Side-chain swaps in a minibinder against a Venturia RNase III domain-containing protein

The target was an RNase III domain-containing protein from Venturia.

Target sequence: MDSRANAKIAQAEAAIDYIFQDANIIWEALQAPGSNVVRSGARQIPNGNKHLAVVGDAVLKLLVNVENYEQGLTRGEGNRRLQAIEGNSNFVRIANLHGFDKFINANPGHCGELGARTLADTVEAIIGAVYLDGGLDAVPDVLATLGLV

Starting binder, 92 residues: DESARELRELAARLSDDDDSPEHRALRFALAYARSQGINISGRFADVVARHFDYLEAQGFDLDEFSNEDLAEFGVDLLERYERVRRRRRRRR

Backbone model:
């Protein structure tokens, strides 16, 4: 891992207050679609972080739904809370709050702001990476640090 | 706090030697881990290295860090790194 990749990984770890056992997992999570990175460790990642984002989406839904159940929310109340948490505008707000643009690895020729989808996918990809690296018990503190819950 | 006092005592006992700031931070963290009975993964050196790469990217002059600063930095990384292992044991 070169020094630029290392710096981005460490910055992401500082933002979420979590240090990865396997740096390849977080490096994959930081890859915007169209980045020049097509492999992280043994994994091929031709679509950047999109597969990790799918994992993160499932993990977030699970944890929020468990919390909704434990708090006694109705199905309707719980669904509305979940939709508010996982809305693209909320993910973009969270990404901007924590400076994700500074550690997302995008196409070297990219100029200007990262798109809302890239920011939102990276929030979910990081959640997925934390789950795969640290297990389900590691995720709640990261969600709290990000301000999602 | 007891951990902060231990770090200051450790830093005071270690000389400013030929080691880079990165290697000194790692040595301080490993000495602290030994005092606490913490087994360290071989990957922890990589954690220290990438966080020093981050400090350099931010423009910090690492040679200006005192041994006390390096000890605090190294042990903070260790504590955050070990948090994952403690959670996995409890989750069982």
């Amino acid at each position: 891992m070169d020094s630029r990749a290392n710096a981005k990984i460490a910055q992401a770890e500082a933002a979420i207050d979590y240090i990865f056992q396997d740096a390849n997992i977080i490096w994959e999570a930081l890859q915007a679609p169209g980045s020049n990175v097509v492999r992280s460790g043994a994994r091929q990642i031709p679509n950047g972080n999109k597969h990790l984002a799918v994992v993160g989406d499932a993990v977030l839904k699970l944890l929020v739904n468990v919390e909704n159940y434990e708090q006694g929310l109705t199905r309707g109340e719980g669904n509305r809370r979940l939709q508010a948490i996982e809305g693209n505008s909320n993910f973009v707000r969270i990404a901007n709050l924590h400076g994700f643009d500074k550690f997302i690895n995008a196409n070297p020729g990219h100029c200007g702001e990262l798109g809302a989808r890239t920011l939102a996918d990276t929030v979910e990809a990081i959640i997925g990476a934390v789950y795969l690296d640290g297990g389900l018990d590691a995720v709640p503190d990261v969600l709290a640090t990000l301000g999602l819950v | 706090d007891e951990s902060a006092r231990e770090l200051r005592e450790l830093a005071a006992r270690l000389s400013d030697d030929d080691d880079s700031p990165e290697h000194r931070a790692l040595r301080f963290a490993l000495a602290y881990a030994r005092s606490q009975g913490i087994n360290i993964s071989g990957r922890f050196a990589d954690v220290v290295a990438r966080h020093f790469d981050y400090l350099e990217a931010q423009g910090f002059d690492l040679d200006e860090f005192s041994n006390e600063d390096l000890a605090e930095f190294g042990v903070d990384l260790l504590e955050r790194y070990e948090r994952v292992r403690r959670r996995r044991r409890r989750r069982r």

All structures and outcomes were computed rather than measured, with each effect judged by comparing predicted interfaces.

The first variant carried R43N/Y81R. Binder R43, on helix 3, had hydrogen-bonded to the backbone of target Q21, while Y81, on helix 4, lay against target I19 and Q21 and hydrogen-bonded to the latter. By the model's reckoning, this was a weaker binder than the starting design, which remained the current lead. N43 preserved the backbone bond, but R81 reached only I19, so losing the tyrosine's hold on Q21 may have been the cost.

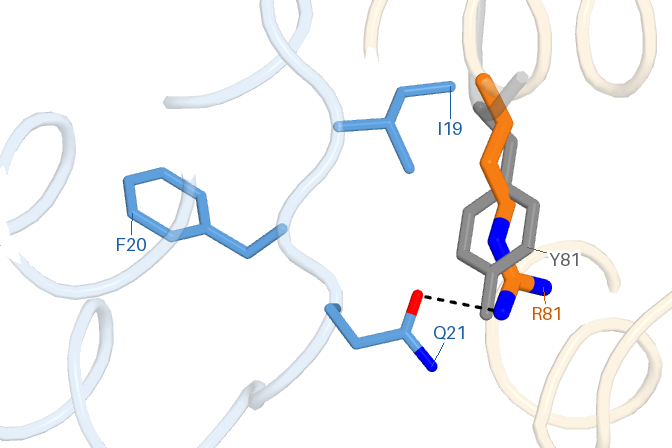
Y81R beside target I19, F20 and Q21, with the old side chain in gray, the new in orange and target residues in blue. Dashes in these pictures mark polar contacts in a single prediction; only those that persist from model to model count as bonds in the text.

In V47A/V84S, two binder valines shrank: V47 had rested on target I19, and V84 on Y18 and Q21. The pair was a predicted gain for binding and became the current lead. A47 only grazed I19, whereas S84 lay against Y18 and I19 and hydrogen-bonded to the I19 backbone. A small hydroxyl-bearing residue plausibly suited the exposed backbone of this target loop.

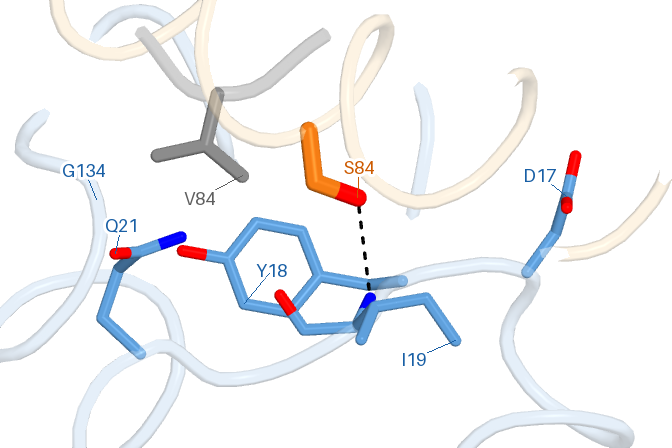
V84S beside target D17, Y18, I19, Q21 and G134.

Y81T/R87G altered helix 4, where Y81 met target I19 and Q21, and R87 lay against target A138 and formed a salt bridge with D141. Given these swaps, the model expected greatly diminished binding, and they were dropped. The complex could not be modelled with confidence. Glycine removed a charge pair and tends to destabilize helices, but the shortening of Y81 may also have contributed.

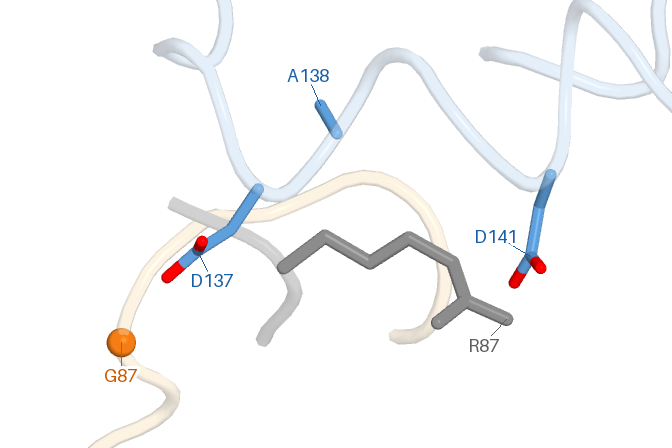
R87G, laid onto the earlier design's pose, near target D137, A138 and D141.

The next swaps were R43P/L78V. Binder R43 touched target Q21 and bonded to its backbone, while L78, on helix 4, had no lasting target contact. Computationally, the variant bound favorably compared with the current lead and replaced it. P43 only brushed Q21, V78 stayed clear of the target, and binder Y81 and R85 let go of Q21. Binder R88, however, gained packing on Y18 and hydrogen bonds to Y18 and the I19 backbone. The benefit was perhaps indirect, through a resettling of helix 4.

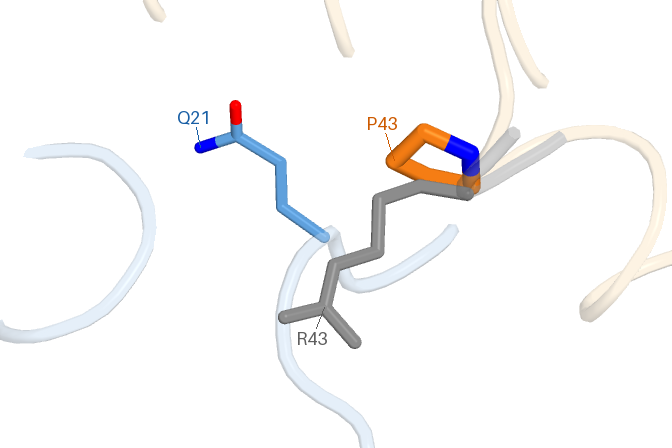
R43P beside target Q21.

R83K/R87K exchanged two binder arginines for lysines. R83 formed a salt bridge with target D17, while R87 bridged D17 and D141, bonded to the D17 backbone and lay against A138. Following these swaps, the binder was predicted to hold the target less tightly, and the current lead stood. K83 kept its bridge, but K87 merely skimmed D137. R88 lost its recently gained contacts, although P43 and Y81 engaged Q21. Position 87 seemed to need more than charge, since arginine's broad guanidinium group can engage several partners more readily than lysine's amine.

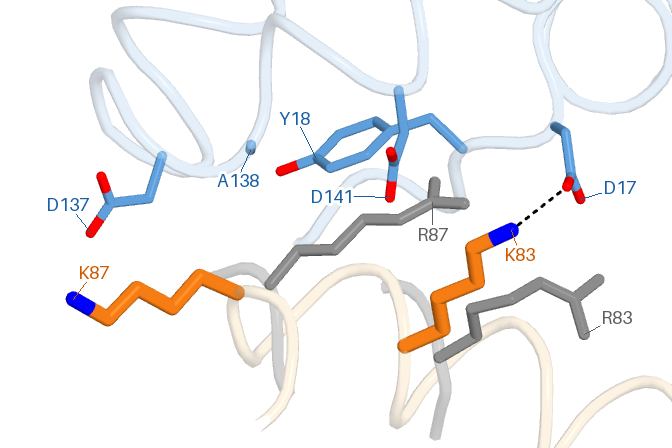
R83K/R87K beside target D17, Y18, D137, A138 and D141.

H51E/D53A changed the face of helix 3 that met the target's first helix. Binder H51 touched target A10 and hydrogen-bonded to E13, while D53 lay against S3 and N6 and hydrogen-bonded to N6. The predicted effect was to weaken binding, so neither swap was kept. E51 scarcely reached A10, and A53 touched S3, N6 and A7 without the hydrogen bond. Repulsion between E51 and target E13, or the lost bond to N6, could have been responsible.

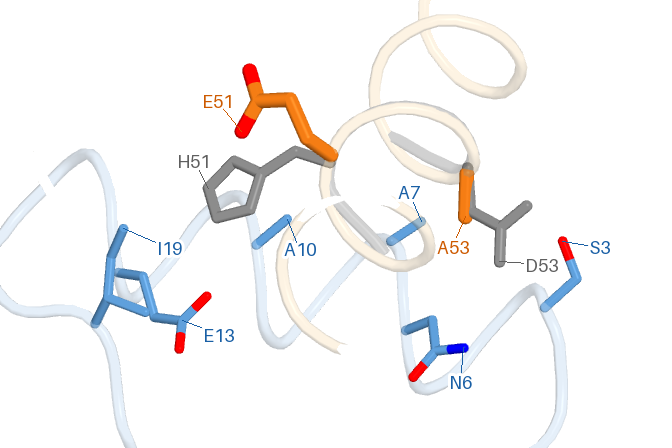
H51E/D53A beside target S3, N6, A7, A10, E13 and I19.

A47L/D53F/A57G/R88K followed. Binder A47 and A57 lightly touched target I19 and A7, respectively, and D53 bonded to N6. R88 spanned Y18, I19, Q21 and G134 and formed a salt bridge with D133. By the model's reckoning, the variant was a far weaker binder than the current lead and was discarded. No reliable arrangement emerged. Disturbing the R88 network was one plausible cause, alongside added bulk and a glycine in helix 3.

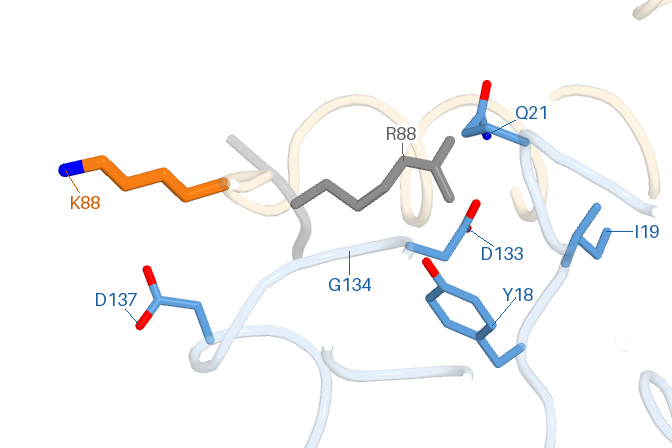
R88K beside target Y18, I19, Q21, D133, G134 and D137.

R80Q/S84V replaced binder R80, which rested on target I19, and restored valine in place of the serine bonded to the I19 backbone. The combination was a large predicted loss for binding and was rejected. The binder's placement became uncertain. Valine lacks serine's hydroxyl, but the starting design had accommodated it, so removing a positive charge near target D17 may have mattered too.

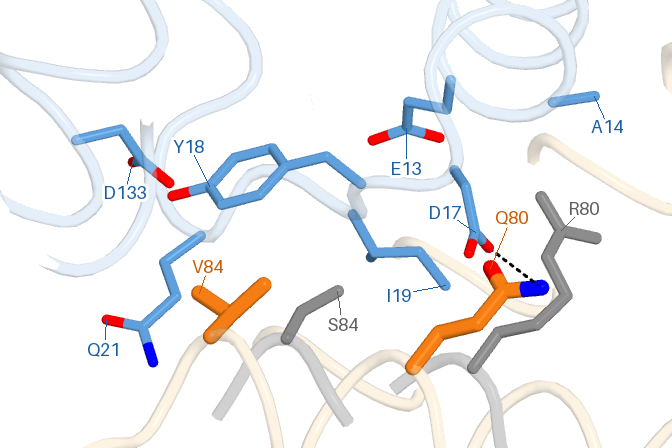
R80Q/S84V near target E13, D17, Y18, I19 and Q21.

In R80H/R87G, the binder gave up the arginine on target I19 and the one linking D17 with D141. Given these swaps, the model expected sharply diminished binding, leaving the current lead unchanged. H80 still lay against I19 and added a hydrogen bond to D17. G87 made no persistent contact, and R88 lost its bonds to Y18 and I19. This pointed toward R87 as an anchor, although it was never changed alone.

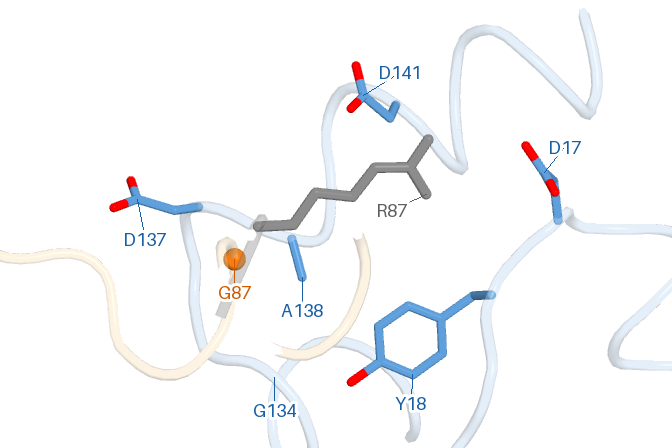
R87G near target D17, Y18, G134, D137, A138 and D141.

A47K/H51F returned to helix 3, where binder A47 grazed target I19 and H51 met A10 and E13. Computationally, this variant bound very unfavorably compared with the current lead and was set aside. With no trustworthy structure, the cause remained open. A long, charged lysine may have fitted poorly against hydrophobic I19, and phenylalanine could not hydrogen-bond to E13.

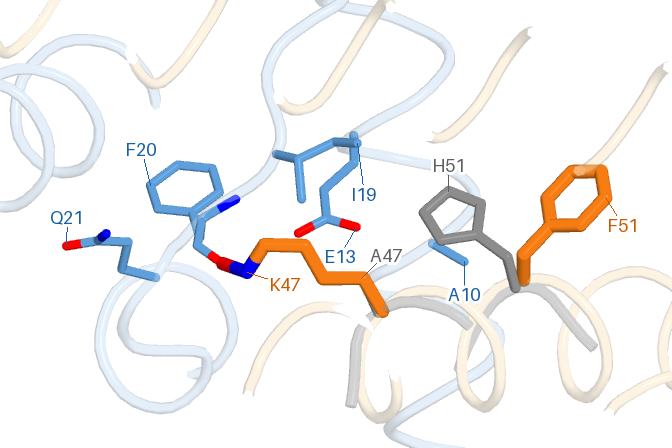
A47K/H51F beside target A10, E13, I19, F20 and Q21.

Another variant combined L10M/A45N/H51Y/Y54L. Binder L10, on helix 1, and A45, on helix 3, had no steady target contacts. H51 met target A10 and E13, and Y54 covered A7, A10 and Q11. Following these swaps, the binder was predicted to hold the target more tightly, and it became the current lead. M10 and N45 remained off the interface, Y51 only brushed A10 without bonding to E13, and L54 covered the same patch as before. P43 settled onto Q21 and A47 onto I19, while S84 lost its packing on I19. A compact leucine over the target's alanines may have let helix 3 sit closer, but no single swap could be credited.

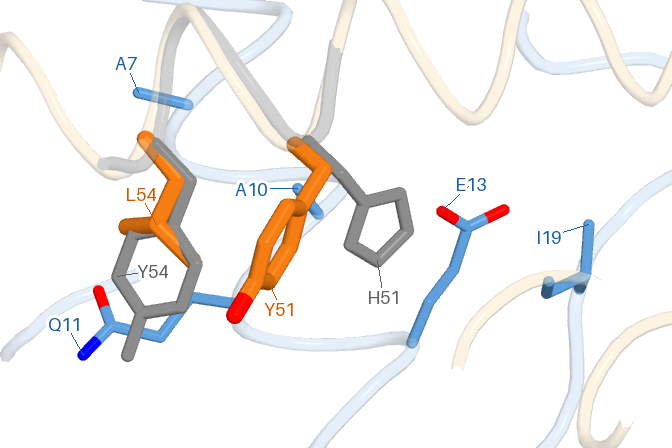
H51Y/Y54L beside target A7, A10, Q11, E13 and I19.

A47Q/R50K/L54M/R90K came next. Binder A47 rested on target I19, R50 lay along N6 and I9 and paired with E13, L54 covered A7, A10 and Q11, and R90, in the terminal loop, paired with D141. The predicted effect was to weaken binding greatly, and the swaps were abandoned. The model found no dependable binding mode. The lysines conserved charge, so side-chain shape or hydrogen bonding presumably mattered somewhere among these positions.

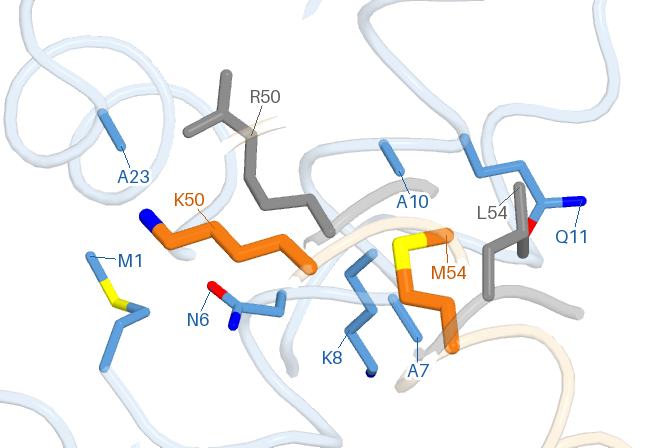
R50K/L54M, laid onto the earlier design's pose, near target N6, A7, A10, Q11 and A23.

L54Y/L77W enlarged binder L54, over target A7, A10 and Q11, and L77, which just reached I19 from helix 4. By the model's reckoning, this was a far weaker binder, and the current lead was retained. Y54 touched A10 and Q11 but not A7. W77 and S84 packed against I19 while A47 left it, and R50 reached A23 and the F20 backbone. These added contacts did not explain the decline. Earlier leads had carried Y54, so crowding by W77, or a mismatch with Y51, was a possible cause.

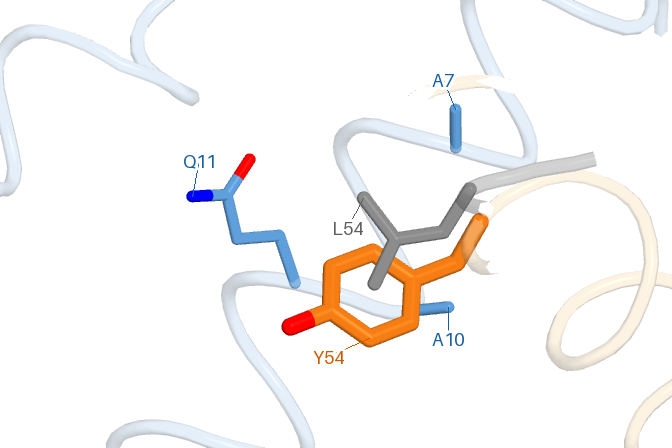
L54Y beside target A7, A10 and Q11.

R50L/D53E/R87F/R90N altered both sides of the interface. Binder R50 paired with target E13, D53 bonded to N6, R87 bridged D17 and D141, and R90 also paired with D141. The set was a large predicted loss for binding and was not adopted. No confident complex resulted, probably because neutral replacements for the arginines left these acidic target residues short of partners.

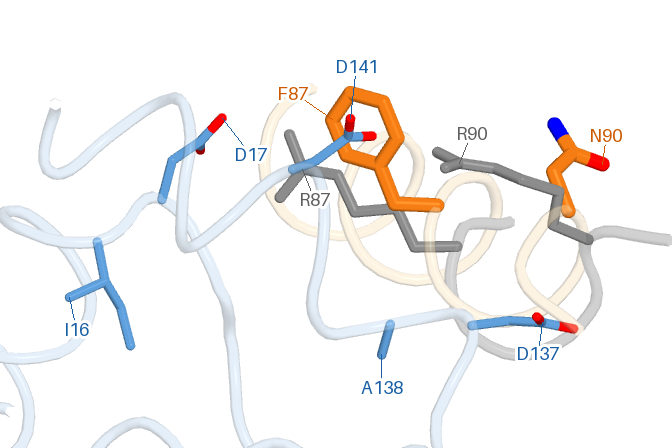
R87F/R90N, laid onto the earlier design's pose, near target I16, D17, D137, A138 and D141.

In A12R/L30F/L54Y/Y81R, binder A12 and L30, on helices 1 and 2, had no stable target contact, L54 covered target A7, A10 and Q11, and Y81 grazed I19. Given these swaps, the model expected much diminished binding, and the current lead stayed. The binder could not be placed reliably. L54Y and Y81R had each appeared in an unfavorable variant before, though effects on the binder's own fold could not be excluded.

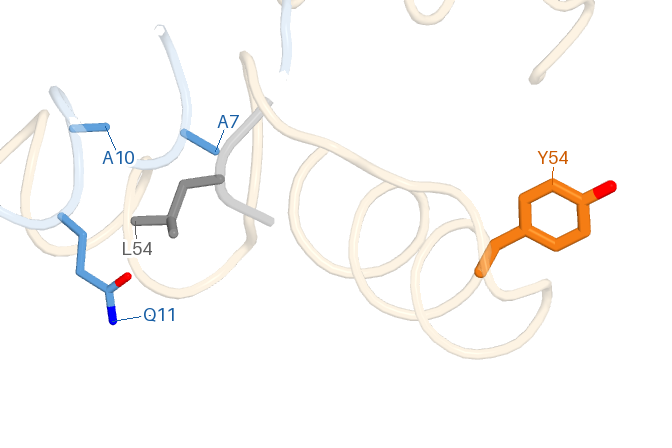
L54Y, laid onto the earlier design's pose, near target A7, A10 and Q11.

The best design overall thus carried L10M/R43P/A45N/V47A/H51Y/Y54L/L78V/V84S. It was predicted to bind far better than the starting design, through a confidently modelled interface.

Final binder: DESARELREMAARLSDDDDSPEHRALRFALAYARSQGINISGPFNDAVARYFDLLEAQGFDLDEFSNEDLAEFGVDLVERYERSRRRRRRRR

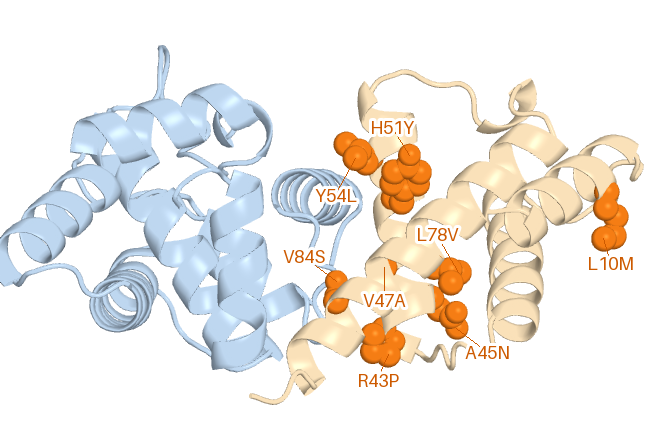
The final complex, with the target in pale blue, the binder in pale orange and side chains differing from the start as orange spheres.

Taken together, the predictions favored arginines facing the target's acidic residues: binder R50 at E13, R83 at D17, R87 between D17 and D141, R90 at D141, and R88 at D133 and the Y18 loop. Along that loop they favored compact residues, with P43 at target Q21, A47 at I19 and S84 bonding to the I19 backbone, accompanied by R80 on I19. The target's first helix was best matched by a polar D53 at N6 and an aliphatic L54 over A7, A10 and Q11. They disfavored variants that replaced R87 (even with lysine), R50, R80 or R88, lengthened position 47, put an acid at 51 or added tryptophan at 77. Because swaps were always made in groups, each of these preferences remained an inference.